Researcher: The target is a restriction endonuclease domain-containing protein from Cyanobacteriota.

Target sequence: MTQSPLCQYLSQWAKLEPQRCRQRNSRSFEVIYQGDWYSVADYPGSHGMIIAAVLDSCQQRQISCSFEYVPQSLDTPDKLQISCQSDRVIQHQDPEILTKIPEFLLEQYLIALKENQTVAQCS

Starting nanobody: QVQLQESGGGLVQAGGSLRLSCAASGIPIIFFNVAWYRQTPGKQRERIAIIDSDGSTDYVDSVKGRFTISRDDAKNTMYLQMNSLIPEDTAVYYCNLGLYPGKSAPEFWGRGTQVTVSS

This is the structural model for those sequences.
């Protein structure tokens, strides 16, 4: 039973922040947005909600997250640039980039979240 | 930081046309329903047009046949083409991104652009 990358990241999020993400089964989750819980899964209809929930979490935690989508020509894969809590910009170029935005953004958020946990332990 | 920025408003004579644009940054619009609202002083903000992510549209009766909503997901921009304008169309126009109709849904608003239609 193999989870998609997005589901793997959602599972990690639920373990790290159960107050913001909860796992219901291997493919079904809940995320919090502005105080309310919403059901999500790895399908296109959930992608906007997952993105919104991650950005809301960034705002609540004062994590600076931004991304920029740069469409390209028919024969050139679209570009996505992500910056999350870092002065480095992570760049993706992928023919299916729109379907992967949620997993790329959530990955960067989880990296920033783990970095903040490490700093808190040292203080 | 999600930002929506309207442009294309201004003063136009009755019978004229304007094209409003709304550029989004910080979030891809492809996952959202796109809507235009307008508000006149002393009245509640009114949704006048909506286009969902699959391209289905709906309009209030007062603008049907005159206004056309569209989206360009690759440019992360939405549009409202306003034709055959009448003085009653004078209002502040707002763009909106939303996932669901109803409360607590993820929703983002522009700052608004003034449209004034003179007789």
């Amino acid at each position: 039973m193999t989870q998609s990358p997005l589901c793997q990241y959602l599972s990690q999020w639920a373990k790290l922040e159960p107050q913001r993400c909860r796992q219901r089964n291997s493919r079904s989750f809940e995320v919090i947005y502005q105080g309310d819980w919403y059901s999500v899964a790895d399908y296109p209809g959930s992608h906007g909600m997952i993105i919104a929930a991650v950005l809301d979490s960034c705002q609540q935690r004062q994590i600076s997250c931004s991304f920029e989508y740069v469409p390209q020509s028919l024969d050139t894969p679209d570009k996505l640039q992500i910056s999350c809590q870092s002065d480095r910009v992570i760049q993706h170029q992928d023919p299916e980039i729109l379907t992967k935005i949620p997993e790329f953004l959530l990955e960067q958020y989880l990296i920033a979240l783990k970095e903040n946990q490490t700093v808190a332990q040292c203080s | 930081q999600v930002q929506l920025q309207e442009s294309g408003g201004g003063l136009v004579q009755a019978g004229g046309s304007l094209r409003l644009s709304c550029a989004a940054s910080g979030i891809p619009i492809i996952f959202f329903n796109v809507a235009w609202y307008r508000q006149t002083p002393g009245k509640q903000r009114e949704r006048i047009a909506i286009i969902d992510s699959d391209g289905s549209t709906d309009y209030v009766d007062s603008v049907k046949g005159r206004f056309t909503i569209s989206r360009d997901d690759a440019k992360n921009t939405m549009y409202l083409q306003m034709n055959s304008l009448i003085p009653e169309d004078t209002a502040v126009y707002y763009c909106n991104l939303g996932l669901y109709p109803g409360k607590s849904a993820p929703e983002f608003w522009g700052r608004g652009t003034q449209v004034t239609v003179s007789s």

All structures and binding effects here are computed rather than measured.

What does L99R+P106Y, in the binder's CDR3, do?

Modeller: It is predicted to weaken binding greatly. In the parent, meaning the best design so far, binder L99 lies against target G48 and M49, and P106 against target Y33, Y38, M49 and A52. The variant cannot be placed reliably. Charge and bulk may both suit this largely nonpolar patch badly, but the trial does not separate them.

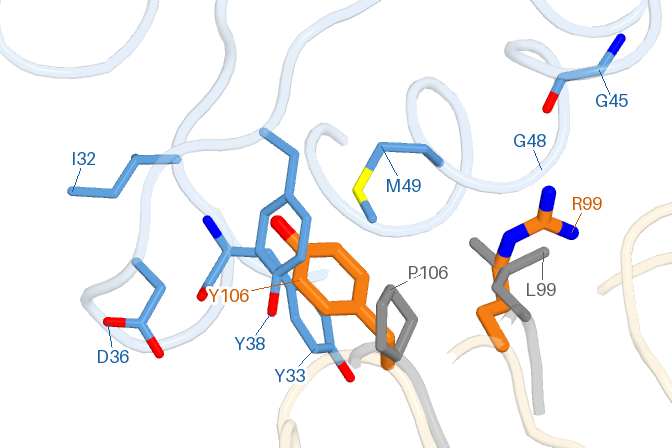
L99R+P106Y laid onto the parent's pose near target Y33, Y38, G48 and M49, with old side chains gray, new ones orange and target residues blue. The close-ups each come from a single predicted structure, whose polar contacts are dashed; the description keeps to bonds found in a majority of the models.

Researcher: What about S56G+P106L, in CDR2 and CDR3?

Modeller: This is a far poorer predicted binder, with an uncertain pose. Binder S56 has no consistent target contact, so suspicion falls on leucine crowding the space beside target Y33 and M49, although glycine could also loosen CDR2.

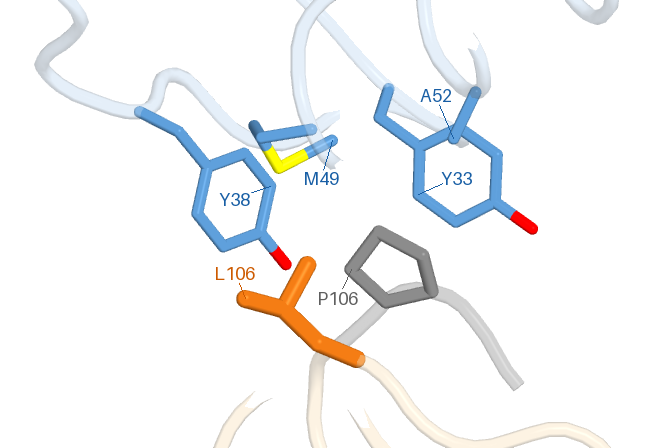
P106L with target Y33, Y38, M49 and A52.

Researcher: And I27N+Y100G, in CDR1 and CDR3?

Modeller: The pair is predicted to impair binding severely. The parent's I27 meets target I51 and L55, and its Y100 meets target M49. Asparagine makes one hydrophobic contact residue polar, and glycine removes the other side chain. No dependable pose emerges, and either mutation could be responsible.

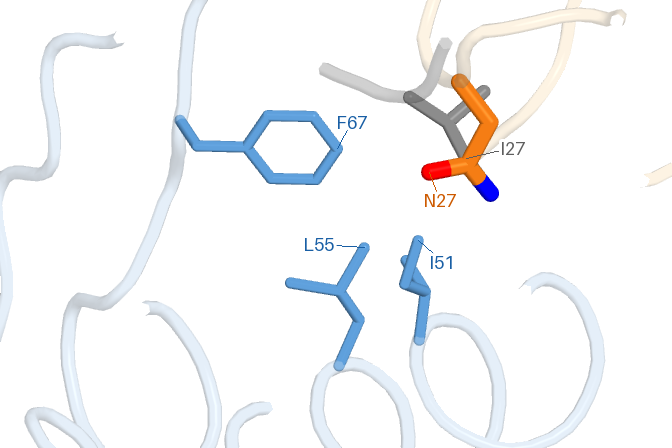
I27N with target I51, L55 and F67.

Researcher: How does I30M in CDR1 fare?

Modeller: It is predicted to improve binding and becomes the parent. Both side chains rest against target L98, and flexible, unbranched methionine may fit there more comfortably. Elsewhere, binder Y100 loses contact with target M49, and binder S104 loses its hydrogen bond to target D36, so the contacts alone do not explain the gain.

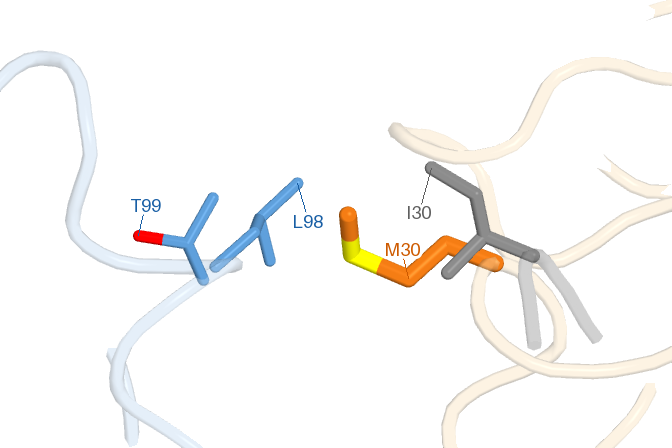
I30M with target L98 and T99.

Researcher: What happens next door with F31S?

Modeller: Predicted binding is about unchanged, and the parent keeps F31. Its ring touches target H47, G48, I51, I101 and P102, whereas serine reaches only H47. The contacts do not reveal why losing so much packing costs so little.

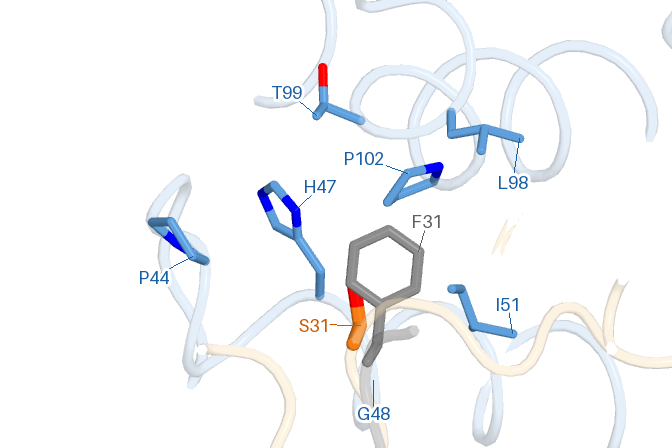
F31S with target H47, G48, I51 and P102.

Researcher: And F31T?

Modeller: That is a poorer predicted binder. Threonine keeps the contact with target H47 and adds a hydrogen bond to the target's G48 backbone. Losing the ring cannot be the whole reason, since serine is tolerated. Perhaps threonine's branch sits awkwardly against this helix.

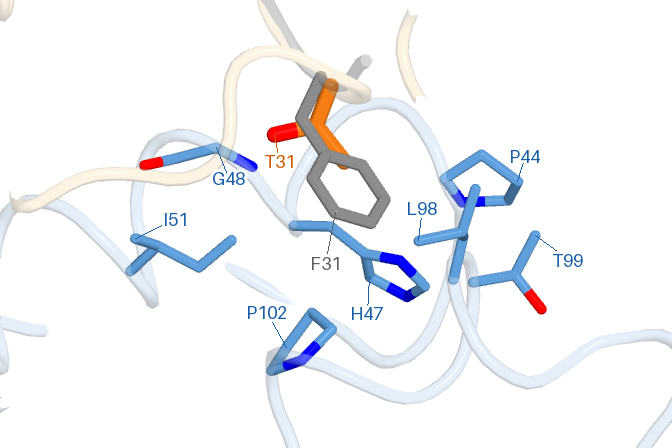
F31T with target H47, G48, I51 and P102.

Researcher: Back at binder position 30, what does M30L do?

Modeller: It is predicted to weaken binding, so methionine stays. Leucine still meets target L98. Since both leucine and isoleucine trail methionine, an unbranched shape may matter here beyond hydrophobicity alone.

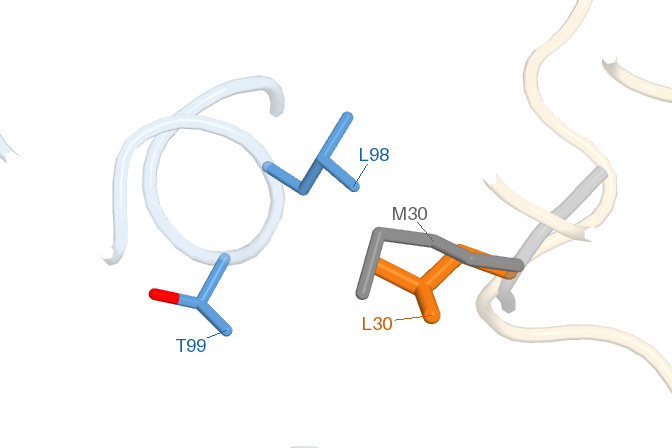
M30L with target L98 and T99.

Researcher: What about P106Y by itself?

Modeller: Binding is predicted to weaken sharply. In this parent, P106 nestles against target Y33, M49 and A52, while the tyrosine variant has no trustworthy placement. The mutation is damaging even without L99R, plausibly because the ring is too large for the space.

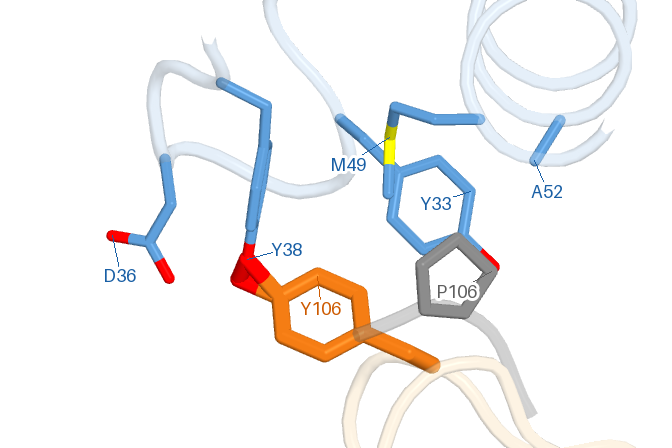
P106Y with target Y33, Y38, M49 and A52.

Researcher: And P106L by itself?

Modeller: It too is a much poorer predicted binder. Proline's fit against target Y33, M49 and A52 gives way to an uncertain pose, even without S56G. Being nonpolar is apparently not enough: leucine may reach too far, or shape the loop differently.

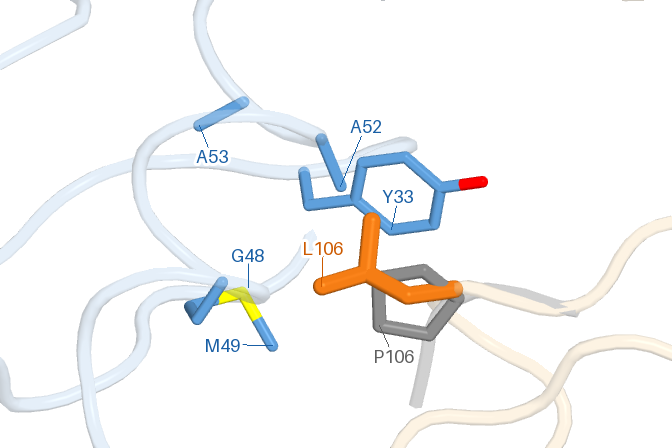
P106L laid onto the parent's pose, with target Y33, M49, A52 and A53.

Researcher: What comes of F32R+P106S, in CDR1 and CDR3?

Modeller: It is predicted to impair binding heavily. Binder F32 normally covers target G48, near where P106 meets target M49, and the variant cannot be positioned with confidence. Arginine may bring charge against a close-fitting helix surface, while serine may give up nonpolar contact. Neither mutation is tested alone.

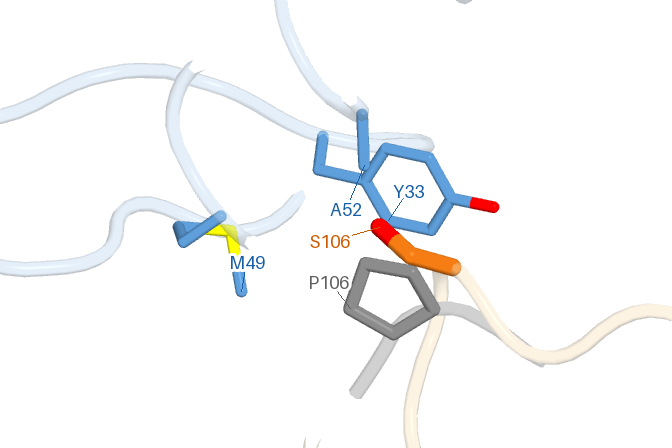
P106S laid onto the parent's pose, with target Y33, M49 and A52.

Researcher: How about E107V in CDR3?

Modeller: The result is a poorer predicted binder. Glutamate and valine both only graze target Y33, so direct contacts offer no explanation.

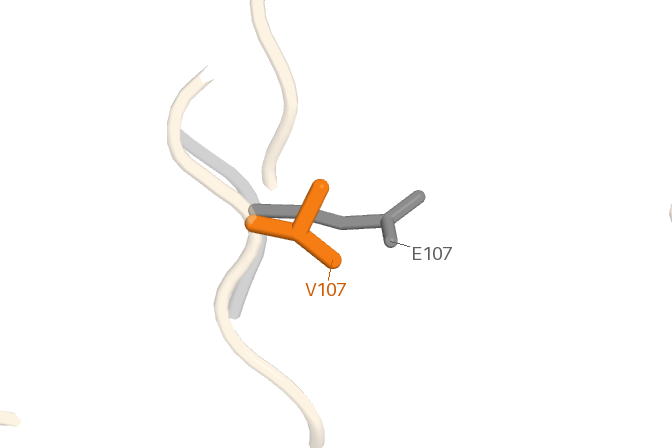
E107V, with no target residue near enough to be drawn.

Researcher: What does G26I do at the start of CDR1?

Modeller: It is predicted to strengthen binding and joins I30M in the parent. Glycine only skims target L55 and F67, whereas isoleucine settles against L55. The added side chain probably extends the hydrophobic contact that neighbouring binder I27 makes with this helix.

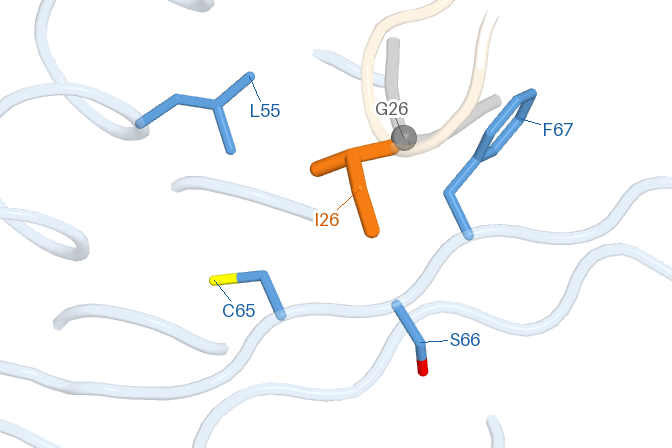
G26I with target L55, C65, S66 and F67.

Researcher: And S104K in CDR3?

Modeller: This gives a better predicted binder and is carried forward. Serine makes a backbone hydrogen bond with target Y38, while lysine instead forms a salt bridge with target D36. A long, positive side chain reaching that acidic strand residue is a plausible source of the gain.

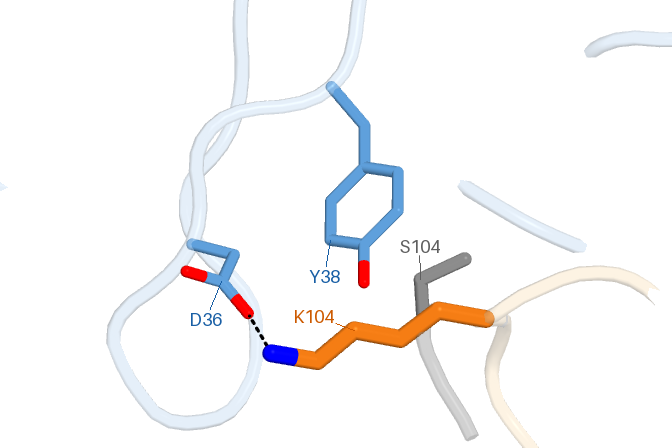
S104K with target D36 and Y38.

Researcher: What about L99V in the same loop?

Modeller: It is predicted to impair binding, so leucine remains. Leucine spans target G48 and M49, but valine retains only M49. Glycine leaves the helix backbone exposed, and valine may be too short to cover it.

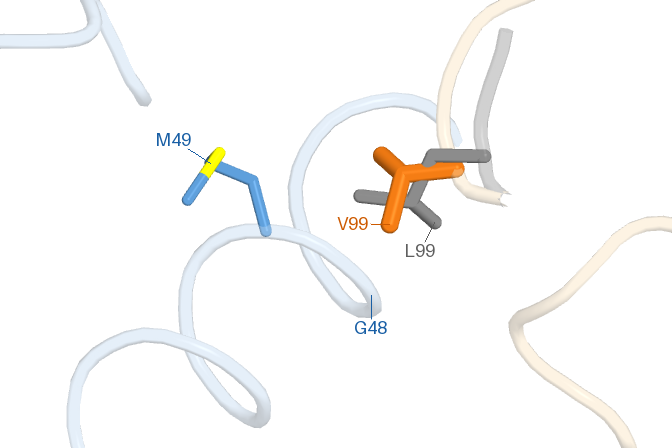
L99V with target G48 and M49.

Researcher: How does S53T in CDR2 fare?

Modeller: Predicted binding stays essentially level, and the parent is kept. Neither serine nor threonine touches the target consistently, which fits a neutral result.

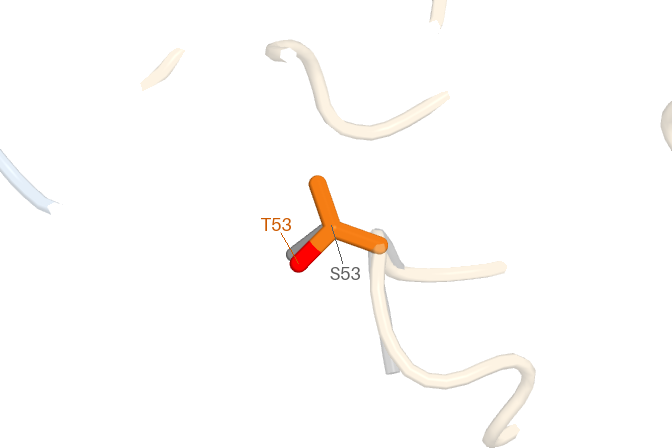
S53T, with no target residue near enough to be drawn.

Researcher: What does T57I+P106V, in CDR2 and CDR3, do?

Modeller: It is predicted to improve binding, and both mutations are kept. Binder position 57 has no persistent target contact before or after. V106 keeps target Y33 and M49 and trades A52 for Y38. Elsewhere, binder F31 gains contact with target T99, binder P101 meets target Y38, and binder K103 hydrogen-bonds to the target's W37 backbone.

Compact valine may fit where leucine and tyrosine do not, letting CDR3 settle along the target strand. Proline is evidently replaceable, but no trial isolates either mutation, so neither can take the credit alone.

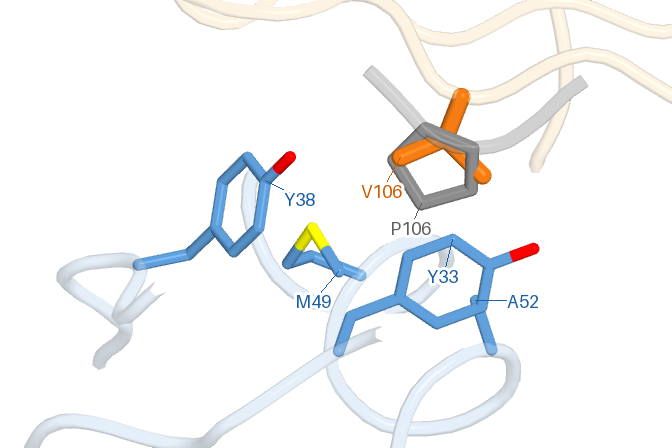
P106V with target Y33, Y38, M49 and A52.

Researcher: Which design is best overall?

Modeller: The one carrying G26I+I30M+T57I+S104K+P106V. It is a far better predicted binder than the starting nanobody, and its interface is modelled with confidence.

Final sequence: QVQLQESGGGLVQAGGSLRLSCAASIIPIMFFNVAWYRQTPGKQRERIAIIDSDGSIDYVDSVKGRFTISRDDAKNTMYLQMNSLIPEDTAVYYCNLGLYPGKKAVEFWGRGTQVTVSS

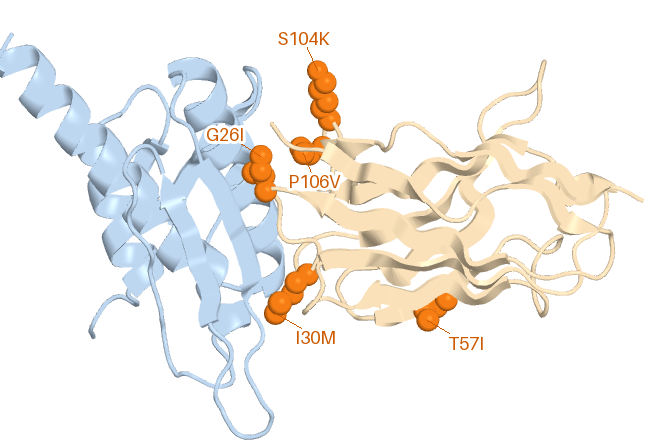
The whole final complex, with the target pale blue, the binder pale orange and side chains that differ from the start as orange spheres.

Researcher: What does this target want from a binder?

Modeller: The predictions favor closely fitted hydrophobic side chains on CDR1 and CDR3. In CDR1, I26 and I27 cover target L55, P28 meets target I51, F67 and I101, and F32 lies over target G48. Binder position 30 prefers methionine to isoleucine or leucine beside target L98. Binder F31 makes broad contact, yet serine is tolerated there while threonine is disfavored.

In CDR3, they favor leucine's reach at 99, over target G48 and M49, and a compact nonpolar residue at 106, against target Y33, Y38 and M49. Lysine is preferred to serine at binder 104, although the final model shows a backbone hydrogen bond to target Y38 in place of the salt bridge, so that explanation remains tentative.

The clearest thing to avoid in the binder is leucine or tyrosine at 106, followed by valine at 99 or 107. Arginine at 32 or 99, asparagine at 27, glycine at 100 and serine at 106 are also suspect, but each appears only alongside another mutation.